The target is a putative gamma-glutamylcyclotransferase from Sordariales.

Target sequence: MPSDPRPLFIYGALCAMPLLAWTMTGEATKIDQVRPLLRRAVVHGYKRCPLYGRDYPAAVPYANSSVDGYLLTPESTSQRRKLDDFEGEAYKIVQVAVTLDDGDGQSSGNIIEADMYVWDQNIETVDRGGRWDLDIFIEDRLEDRLDLFEGMELVGGGTDD

Starting minibinder sequence: SEEMRRERREFWRLLQDLYYLLNYLKDKNRHRSIKEKFKKENKYLSSISDEEFLELKKRYQEVYDEILEEIEEEEEEEEEE

Modelled complex:
Amino acid sequence: MPSDPRPLFIYGALCAMPLLAWTMTGEATKIDQVRPLLRRAVVHGYKRCPLYGRDYPAAVPYANSSVDGYLLTPESTSQRRKLDDFEGEAYKIVQVAVTLDDGDGQSSGNIIEADMYVWDQNIETVDRGGRWDLDIFIEDRLEDRLDLFEGMELVGGGTDD
Amino acid sequence: SEEMRRERREFWRLLQDLYYLLNYLKDKNRHRSIKEKFKKENKYLSSISDEEFLELKKRYQEVYDEILEEIEEEEEEEEEE
């Protein structure tokens, strides 16, 4: 196992800071521990789509489209494993080129190779014509998700010492 | 074990999908009852045996299937009006 985990591009429910904090630390309030690991970024050639019957999205290959999100740089393999365990078996991990938005608008030329979760289940589940919106997820679903997680150990994370 | 980590991830997704599905259930008492029962069981998920965990997962899969069927029946009744 390499000692440095590969960076990860996130674009869905994990972009909600309390959920990311819970996933990585076990406490939704520890946002200050996770925010420094994020840089704004874009991946081209994919589209973030809603999933029928789900409140979380999936990226699929899609010409002339892009996905905005964050490049997340885990500090340890333990952090990376918790993120992978959160996303589970519904996604495959592909390597993508991530274009950074270094805070000066859209002119960043920085490209970093990173991992990205891409849908690996029945494509008929994907609403390719729809739009998944993080702000709507935060407003409508985040509280219910955090209620589910209250007191619960993250899958796999509770077995690490 | 790697197999039990996979089972826990599958259970995790099942619960997330169930929590979302419950928002379409018109019976608010059943919605609340399901969540309350899970919260009581959630406290002990890390302390039960693998066999007990798999039985719990199977039970929640059955709950999910029942709720989905109930919602589909409600939709059919509304279409008939």
């Amino acid at each position: 196992m390499p000692s440095d985990p590969r960076p990860l591009f996130i674009y869905g429910a994990l972009c909600a800071m309390p959920l990311l904090a819970w996933t990585m630390t076990g406490e939704a309030t520890k946002i200050d521990q996770v925010r420094p690991l994020l840089r704004r970024a874009v991946v081209h050639g994919y589209k973030r789509c809603p999933l029928y019957g789900r409140d979380y999205p999936a990226a699929v290959p899609y010409a002339n489209s892009s996905v905005d999100g964050y490049l997340l740089t885990p500090e340890s393999t333990s952090q990376r494993r918790k993120l992978d365990d959160f996303e589970g078996e519904a996604y495959k991990i592909v390597q993508v080129a991530v274009t950074l938005d270094d805070g000066d608008g859209q002119s960043s030329g920085n490209i970093i190779e990173a991992d990205m979760y891409v849908w690996d289940q029945n494509i008929e589940t994907v609403d390719r014509g729809g739009r998944w919106d993080l702000d709507i997820f935060i407003e409508d679903r985040l509280e219910d998700r955090l209620d589910l997680f209250e007191g619960m150990e993250l899958v796999g994370g509770g077995t690490d010492d | 074990s790697e197999e039990m980590r996979r089972e826990r991830r599958e259970f995790w997704r099942l619960l997330q999908d169930l929590y979302y599905l419950l928002n379409y259930l018109k019976d608010k008492n059943r919605h609340r009852s399901i969540k309350e029962k899970f919260k009581k069981e959630n406290k002990y998920l890390s302390s039960i045996s693998d066999e007990e965990f798999l039985e719990l997962k199977k039970r929640y899969q059955e709950v999910y299937d029942e709720i989905l069927e109930e919602i589909e029946e409600e939709e059919e009744e509304e279409e008939e009006e």

All structures and changes in binding described here are computed from modelled complexes, and none is measured.

The first step, R13H in the binder's first helix, leaves predicted binding unchanged. Arg13 lies against the target's Tyr56 and Glu87, forms a salt bridge with Glu87, and hydrogen-bonds to the backbone of Phe86 and Glu87. Histidine gives up the salt bridge and the tyrosine contact, but keeps the backbone bonds and extends them to Gly88. Hydrogen bonding may therefore matter more here than charge. The starting design remains the template, the best design so far and the basis for the next step.

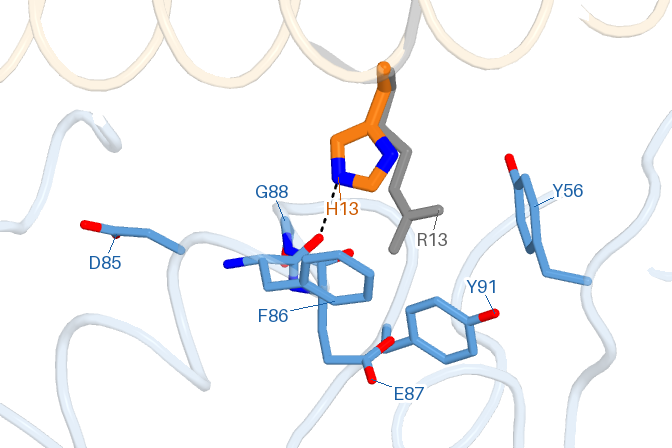
R13H near target Tyr56, Phe86, Glu87 and Gly88, with the old side chain gray, the new one orange and target residues blue. Only one of the repeated predictions is pictured each time, with dashes for its possible hydrogen bonds; the text counts only contacts that most of the models share.

Y20H, farther along the same helix, is neither favored nor disfavored by the calculation. Tyr20 covers the target loop from Gly53 to Asp55 and reaches Arg141. The smaller histidine ring touches only Arg54 and Asp55, while binder Trp12 loses contact with target Trp22, Phe86 and Phe149. The contacts do not explain why these losses are tolerated. Tyr20 stays.

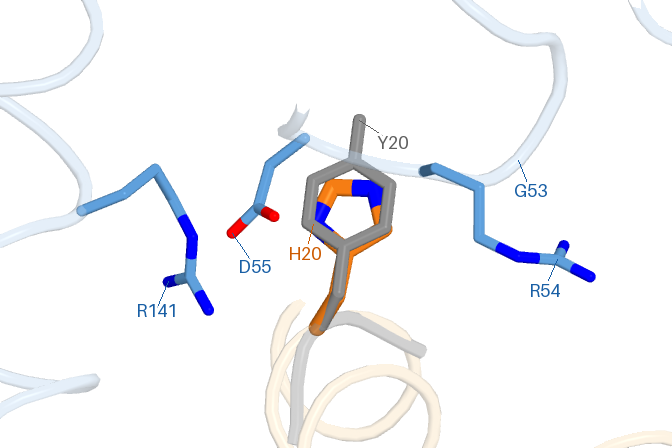
Y20H beside target Gly53, Arg54, Asp55 and Arg141.

With R9Q, predicted binding is improved. Arg9, in the first helix, forms salt bridges with the target's Asp85 and Glu89. Glutamine instead hydrogen-bonds to Asp85 and rests against Gly88, and binder Arg6 takes over the pairing with Glu89. Since binder Arg5 already pairs with Asp85, both acids still have a positive partner, and a shorter, neutral side chain may fit more comfortably among the arginines. This design becomes the template.

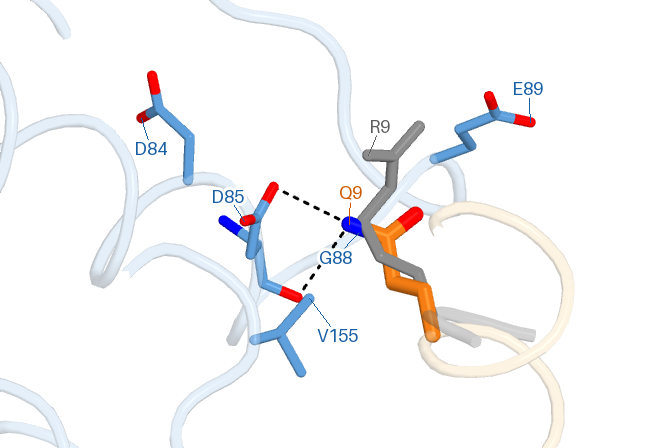
R9Q near target Asp85, Gly88 and Glu89.

S46M, in the second helix, is expected to give a stronger binder. Both serine and methionine touch the target's Glu153, and no new partner appears. The longer, flexible methionine may cover more of that loop or better support its own helix, although the contacts establish neither explanation. Met46 joins Gln9 in the template.

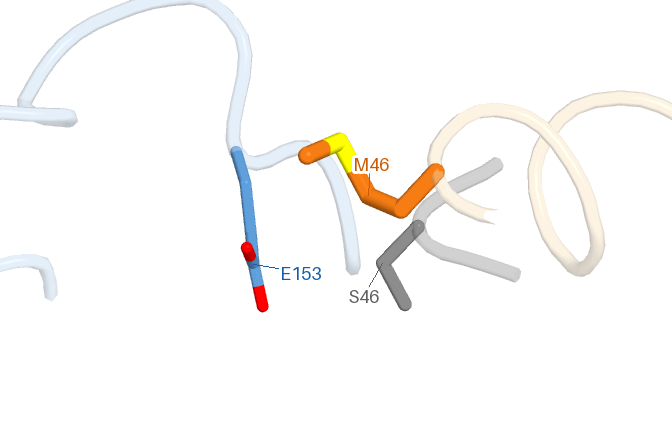
S46M next to target Glu153.

The substitution D17E greatly reduces predicted binding. Asp17, in the first helix, makes a salt bridge with the target's Arg54 and a hydrogen bond to Tyr56, and glutamate preserves both. The only loss is a distant contact between binder Arg5 and target Arg81, which hardly accounts for so large an effect. Perhaps the extra methylene group has to adopt a strained shape to reach the same partners. Asp17 is retained.

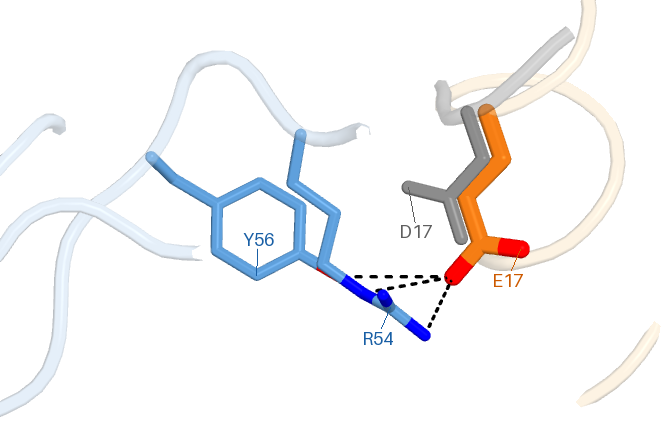
D17E facing target Arg54 and Tyr56.

R8I is disfavored by the calculation. In the template, Arg8 reaches from the first helix to the target's Leu154, whereas the shorter, branched isoleucine only grazes Val155. Binder Trp12 gains contact with target Trp22, but Gln9 loses its contact with target Gly88, and binder Asn42 loses its hydrogen bond to the backbone of target Glu150. Hydrophobic neighbors alone are apparently not enough to make isoleucine useful here, and the template keeps Arg8.

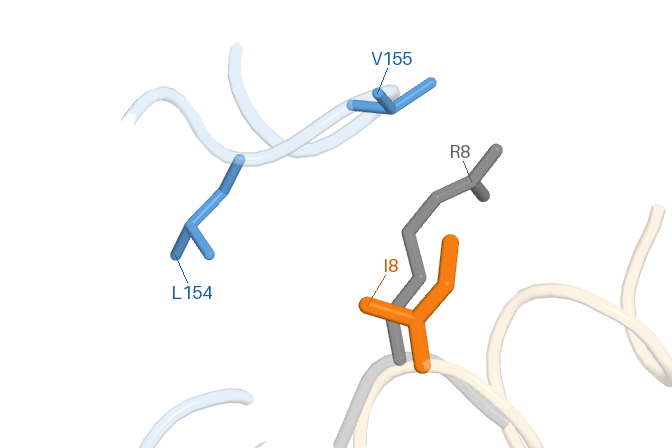
R8I near target Leu154 and Val155.

Combining R13F+K35N+N42H is expected to give a much weaker binder. The model cannot place this variant reliably, so its new contacts are unknown. In the template, binder Arg13 bonds to target Phe86 and Glu87, Lys35 pairs with target Asp144, and Asn42 bonds to the backbone of target Glu150. Phenylalanine cannot make side-chain hydrogen bonds, and asparagine cannot replace lysine's charge. With both helices altered at once, no single substitution can be blamed, and none is kept.

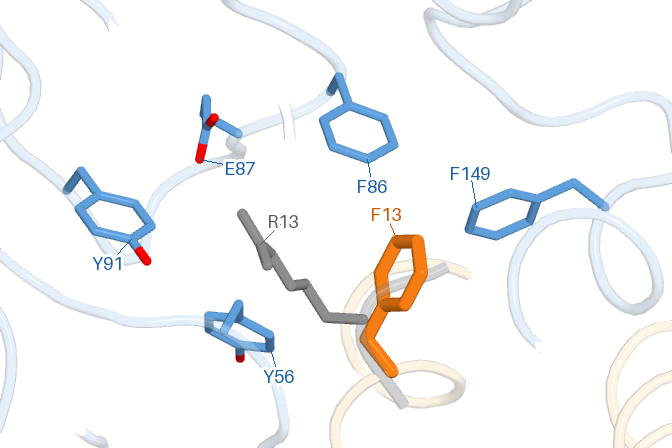
R13F near target Tyr56, Phe86 and Glu87.

Predicted binding is sharply reduced by W12N+R13L+Q16Y. These neighbors on the first helix occupy the middle of the interface. Trp12 nestles among the target's Phe86, Phe149, Met152 and Leu154, Arg13 anchors to the backbone around Glu87, and Gln16 hydrogen-bonds to Arg145 while touching Phe149. The variant has no dependable modelled position. It plausibly suffers from offering a polar group to a hydrophobic patch and a nonpolar one to backbone oxygens, though the individual effects cannot be separated. The template stands.

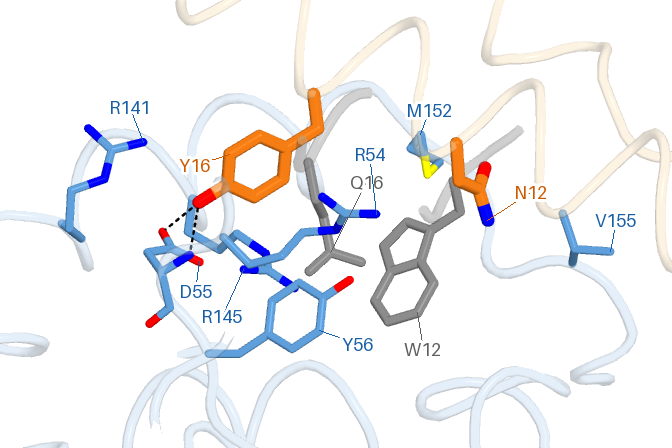
Q16Y and W12N, with target Tyr56, Arg145, Met152 and Val155.

The calculation strongly disfavors L15I+F38W+N42F. Binder positions 15 and 38, on the first and second helices, touch the target's Leu148 both before and after. Phe42 lies against target Gly151 and Met152 but cannot supply the hydrogen bond that Asn42 makes to Glu150. Binder Tyr19 gains contacts with target Asp144 and Asp147, while the Arg6 salt bridge and the Met46 contact disappear. The larger rings may crowd the second helix against the target, but this is not tested separately. The combination is dropped.

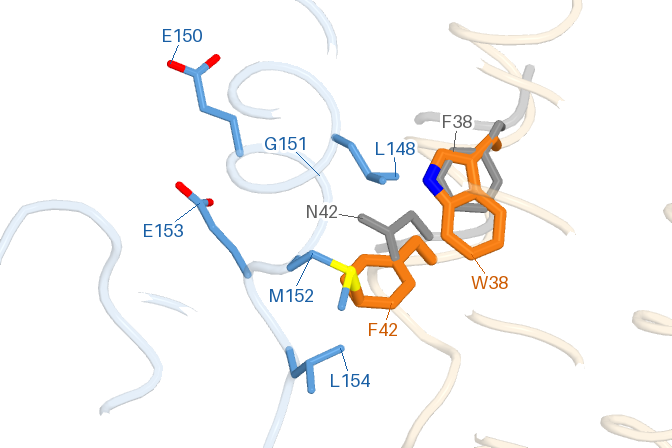
N42F and F38W beside target Leu148, Glu150, Gly151 and Met152.

Q9L is expected to make a weaker binder. Leucine still touches the target's Asp85, but lacks glutamine's hydrogen bond to it and the contact with Gly88. Binder Arg5, Asn42 and Met46 also lose contacts. Taken with the earlier arginine, this suggests that position 9 is best served by a neutral side chain that can still donate a hydrogen bond to the carboxylate. Gln9 remains.

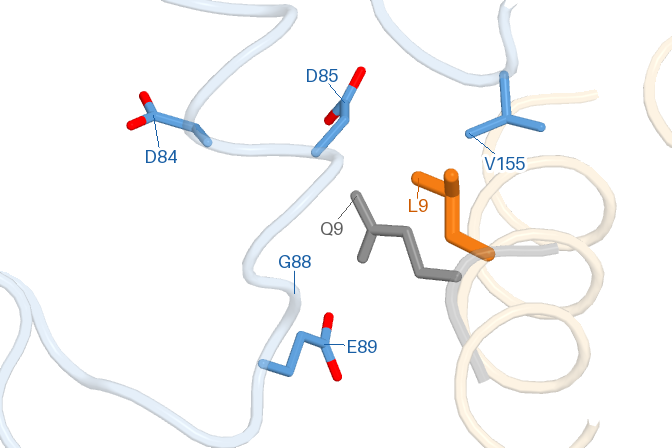
Q9L near target Asp85, Gly88 and Glu89.

With R5A+L15M+K39R, predicted binding is reduced. Binder Arg5 forms a salt bridge with the target's Asp85, despite lying against the like-charged Arg81, and alanine makes no lasting contact. Met15 preserves leucine's contact with target Leu148, and Arg39 preserves lysine's salt bridge with target Asp147, while binder Met46 slips away from target Glu153. The missing Arg5 salt bridge is a plausible cause, but the step does not isolate it. The template is unchanged.

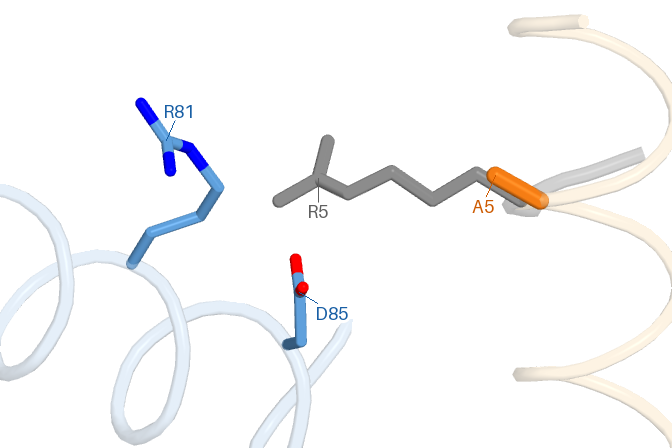
R5A near target Arg81 and Asp85.

W12F+N23S+F38L is favored by the calculation. Binder Phe12 keeps tryptophan's contacts with the target's Phe86, Phe149 and Met152, and trades Leu154 for Trp22. Position 23 only brushes target Arg141 with either side chain, and Leu38 touches target Leu148 more lightly than phenylalanine does. Binder Tyr19 now lies against target Asp144 and Asp147 and hydrogen-bonds to the latter, while Asn42 loses its backbone bond. The smaller side chains may let the helices settle more closely, although the credit belongs to the group. All three enter the template.

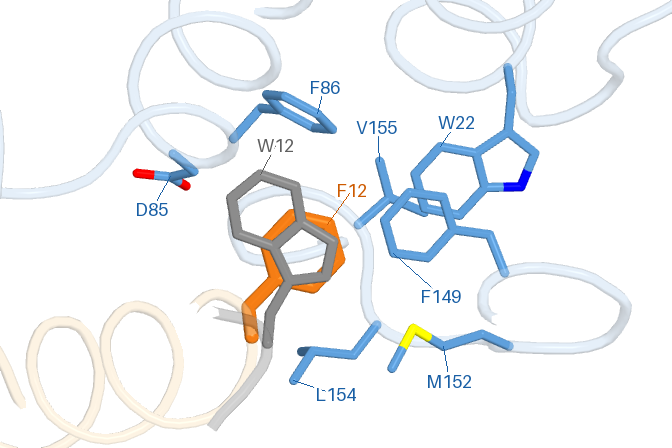
W12F among target Trp22, Phe86, Phe149 and Met152.

Predicted binding is unchanged by E81Q. This is the binder's C-terminal residue, and neither glutamate nor glutamine makes a persistent contact with the target, so removing its charge has little to act on. The template keeps Glu81.

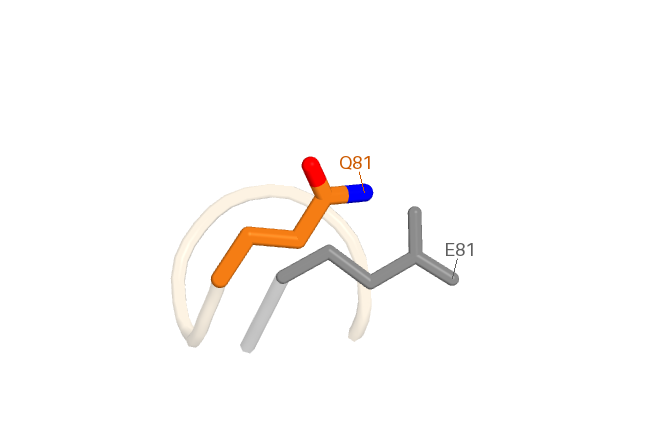
E81Q, with no target residue close enough to be drawn.

E10R+N42L+D65E is expected to yield a far weaker binder. Glu10 in the first helix and Asp65 in the third have no regular target partners, while Asn42 rests against the target's Met152. The variant's placement is too uncertain to describe new contacts. Position 42 is the only interface site involved, but the other substitutions could affect the binder's own structure or charge balance. None is carried forward.

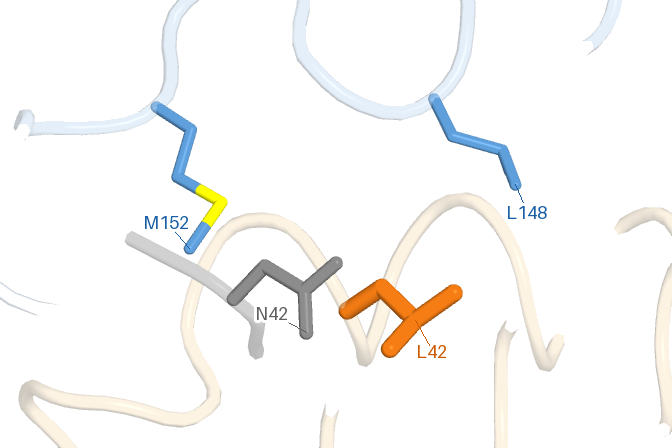
N42L, from the combined variant, near target Leu148 and Met152.

N42L alone also reduces predicted binding greatly, so it could by itself account for the preceding result. Leucine keeps the contact with the target's Met152 and adds Gly151, and the contacts offer no clear reason for the penalty. Asn42 has no hydrogen bond to the target in this template, but its small polar amide may suit the exposed loop backbone better than a hydrocarbon does. That would also fit the earlier variants carrying the bulkier histidine and phenylalanine. Asn42 stays.

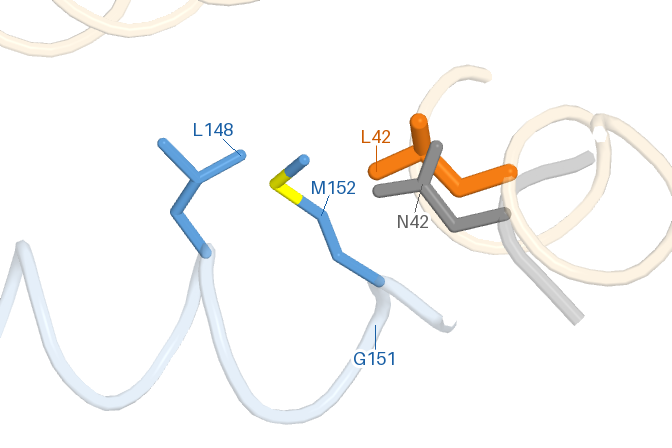
N42L alone, beside target Leu148, Gly151 and Met152.

For Y19D, predicted binding is essentially the same. Tyr19, in the first helix, touches the target's Asp144, Asp147 and Leu148 and hydrogen-bonds to Asp147. Aspartate keeps the Leu148 contact but otherwise turns to Arg141 and Arg145, forming salt bridges with them. Meanwhile, binder Lys35 exchanges its salt bridge with target Asp144 for a hydrogen bond to that residue's backbone. Gains and losses appear to balance on this surface of mixed charge, and Tyr19 is retained.

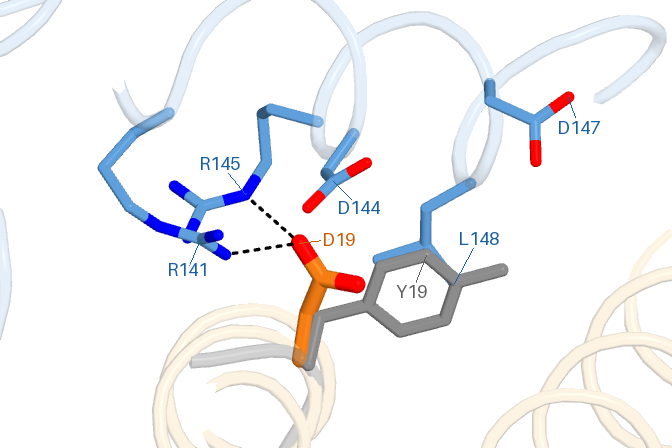
Y19D among target Arg141, Asp144, Arg145, Asp147 and Leu148.

R5N+R8W+K35N is heavily disfavored by the calculation. It removes the charges with which binder Arg5 and Lys35 pair with the target's Asp85 and Asp144, and puts a large ring at position 8, where arginine now has no consistent partner. No reliable bound arrangement emerges. Losing salt bridges on both helices is a reasonable explanation, but the tryptophan may contribute too. The template is kept.

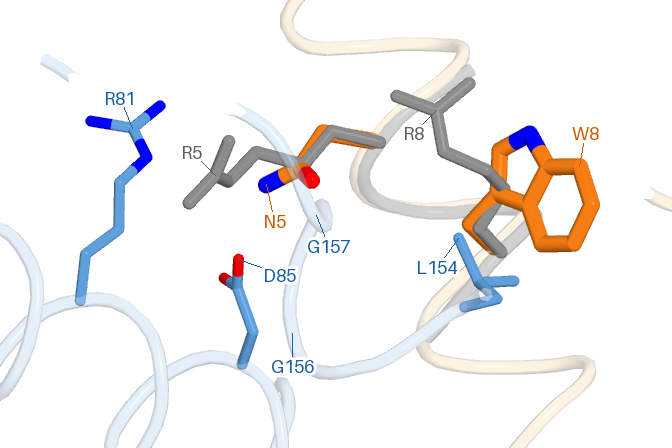
R5N and R8W, with the variant laid onto the template's pose, near target Arg81, Asp85 and Leu154.

The best design overall carries R9Q+W12F+N23S+F38L+S46M. Its interface is modelled with confidence, and it is expected to be a much stronger binder than the starting design.

Final sequence: SEEMRRERQEFFRLLQDLYYLLSYLKDKNRHRSIKEKLKKENKYLMSISDEEFLELKKRYQEVYDEILEEIEEEEEEEEEE

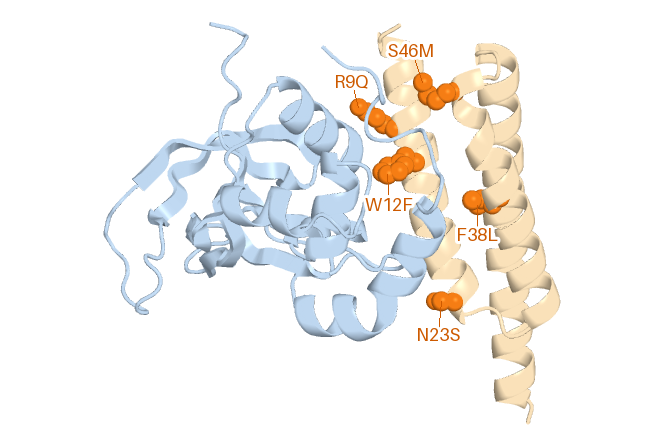
The final complex, with the target pale blue, the binder pale orange and the side chains that differ from the start as orange spheres.

Against this target, the predictions favor an aromatic core surrounded by well-fitted polar groups. Binder position 12 fills the patch formed by target Trp22, Phe86, Phe149 and Met152, with phenylalanine preferred when accompanied by Ser23 and Leu38, and Leu15 covers target Leu148. Around this core, the calculation favors glutamine at 9 for target Asp85, a hydrogen-bond donor such as arginine or histidine at 13 for the backbone around target Glu87, and the short aspartate at 17 for target Arg54 and Tyr56. The best design also keeps Gln16 against target Arg145, and positive side chains at 5, 6, 35 and 39 opposite target Asp85, Glu89, Asp144 and Asp147, respectively. Asparagine is preferred at 42 and methionine at 46, although Met46 has no steady target contact in the final model. There is more freedom at 19, which accepts tyrosine or aspartate, and at 20, which accepts tyrosine or histidine. The predictions argue against glutamate at 17, leucine at 9 or 42, isoleucine at 8, and combinations that strip away salt bridges or replace the core aromatic ring with a polar group.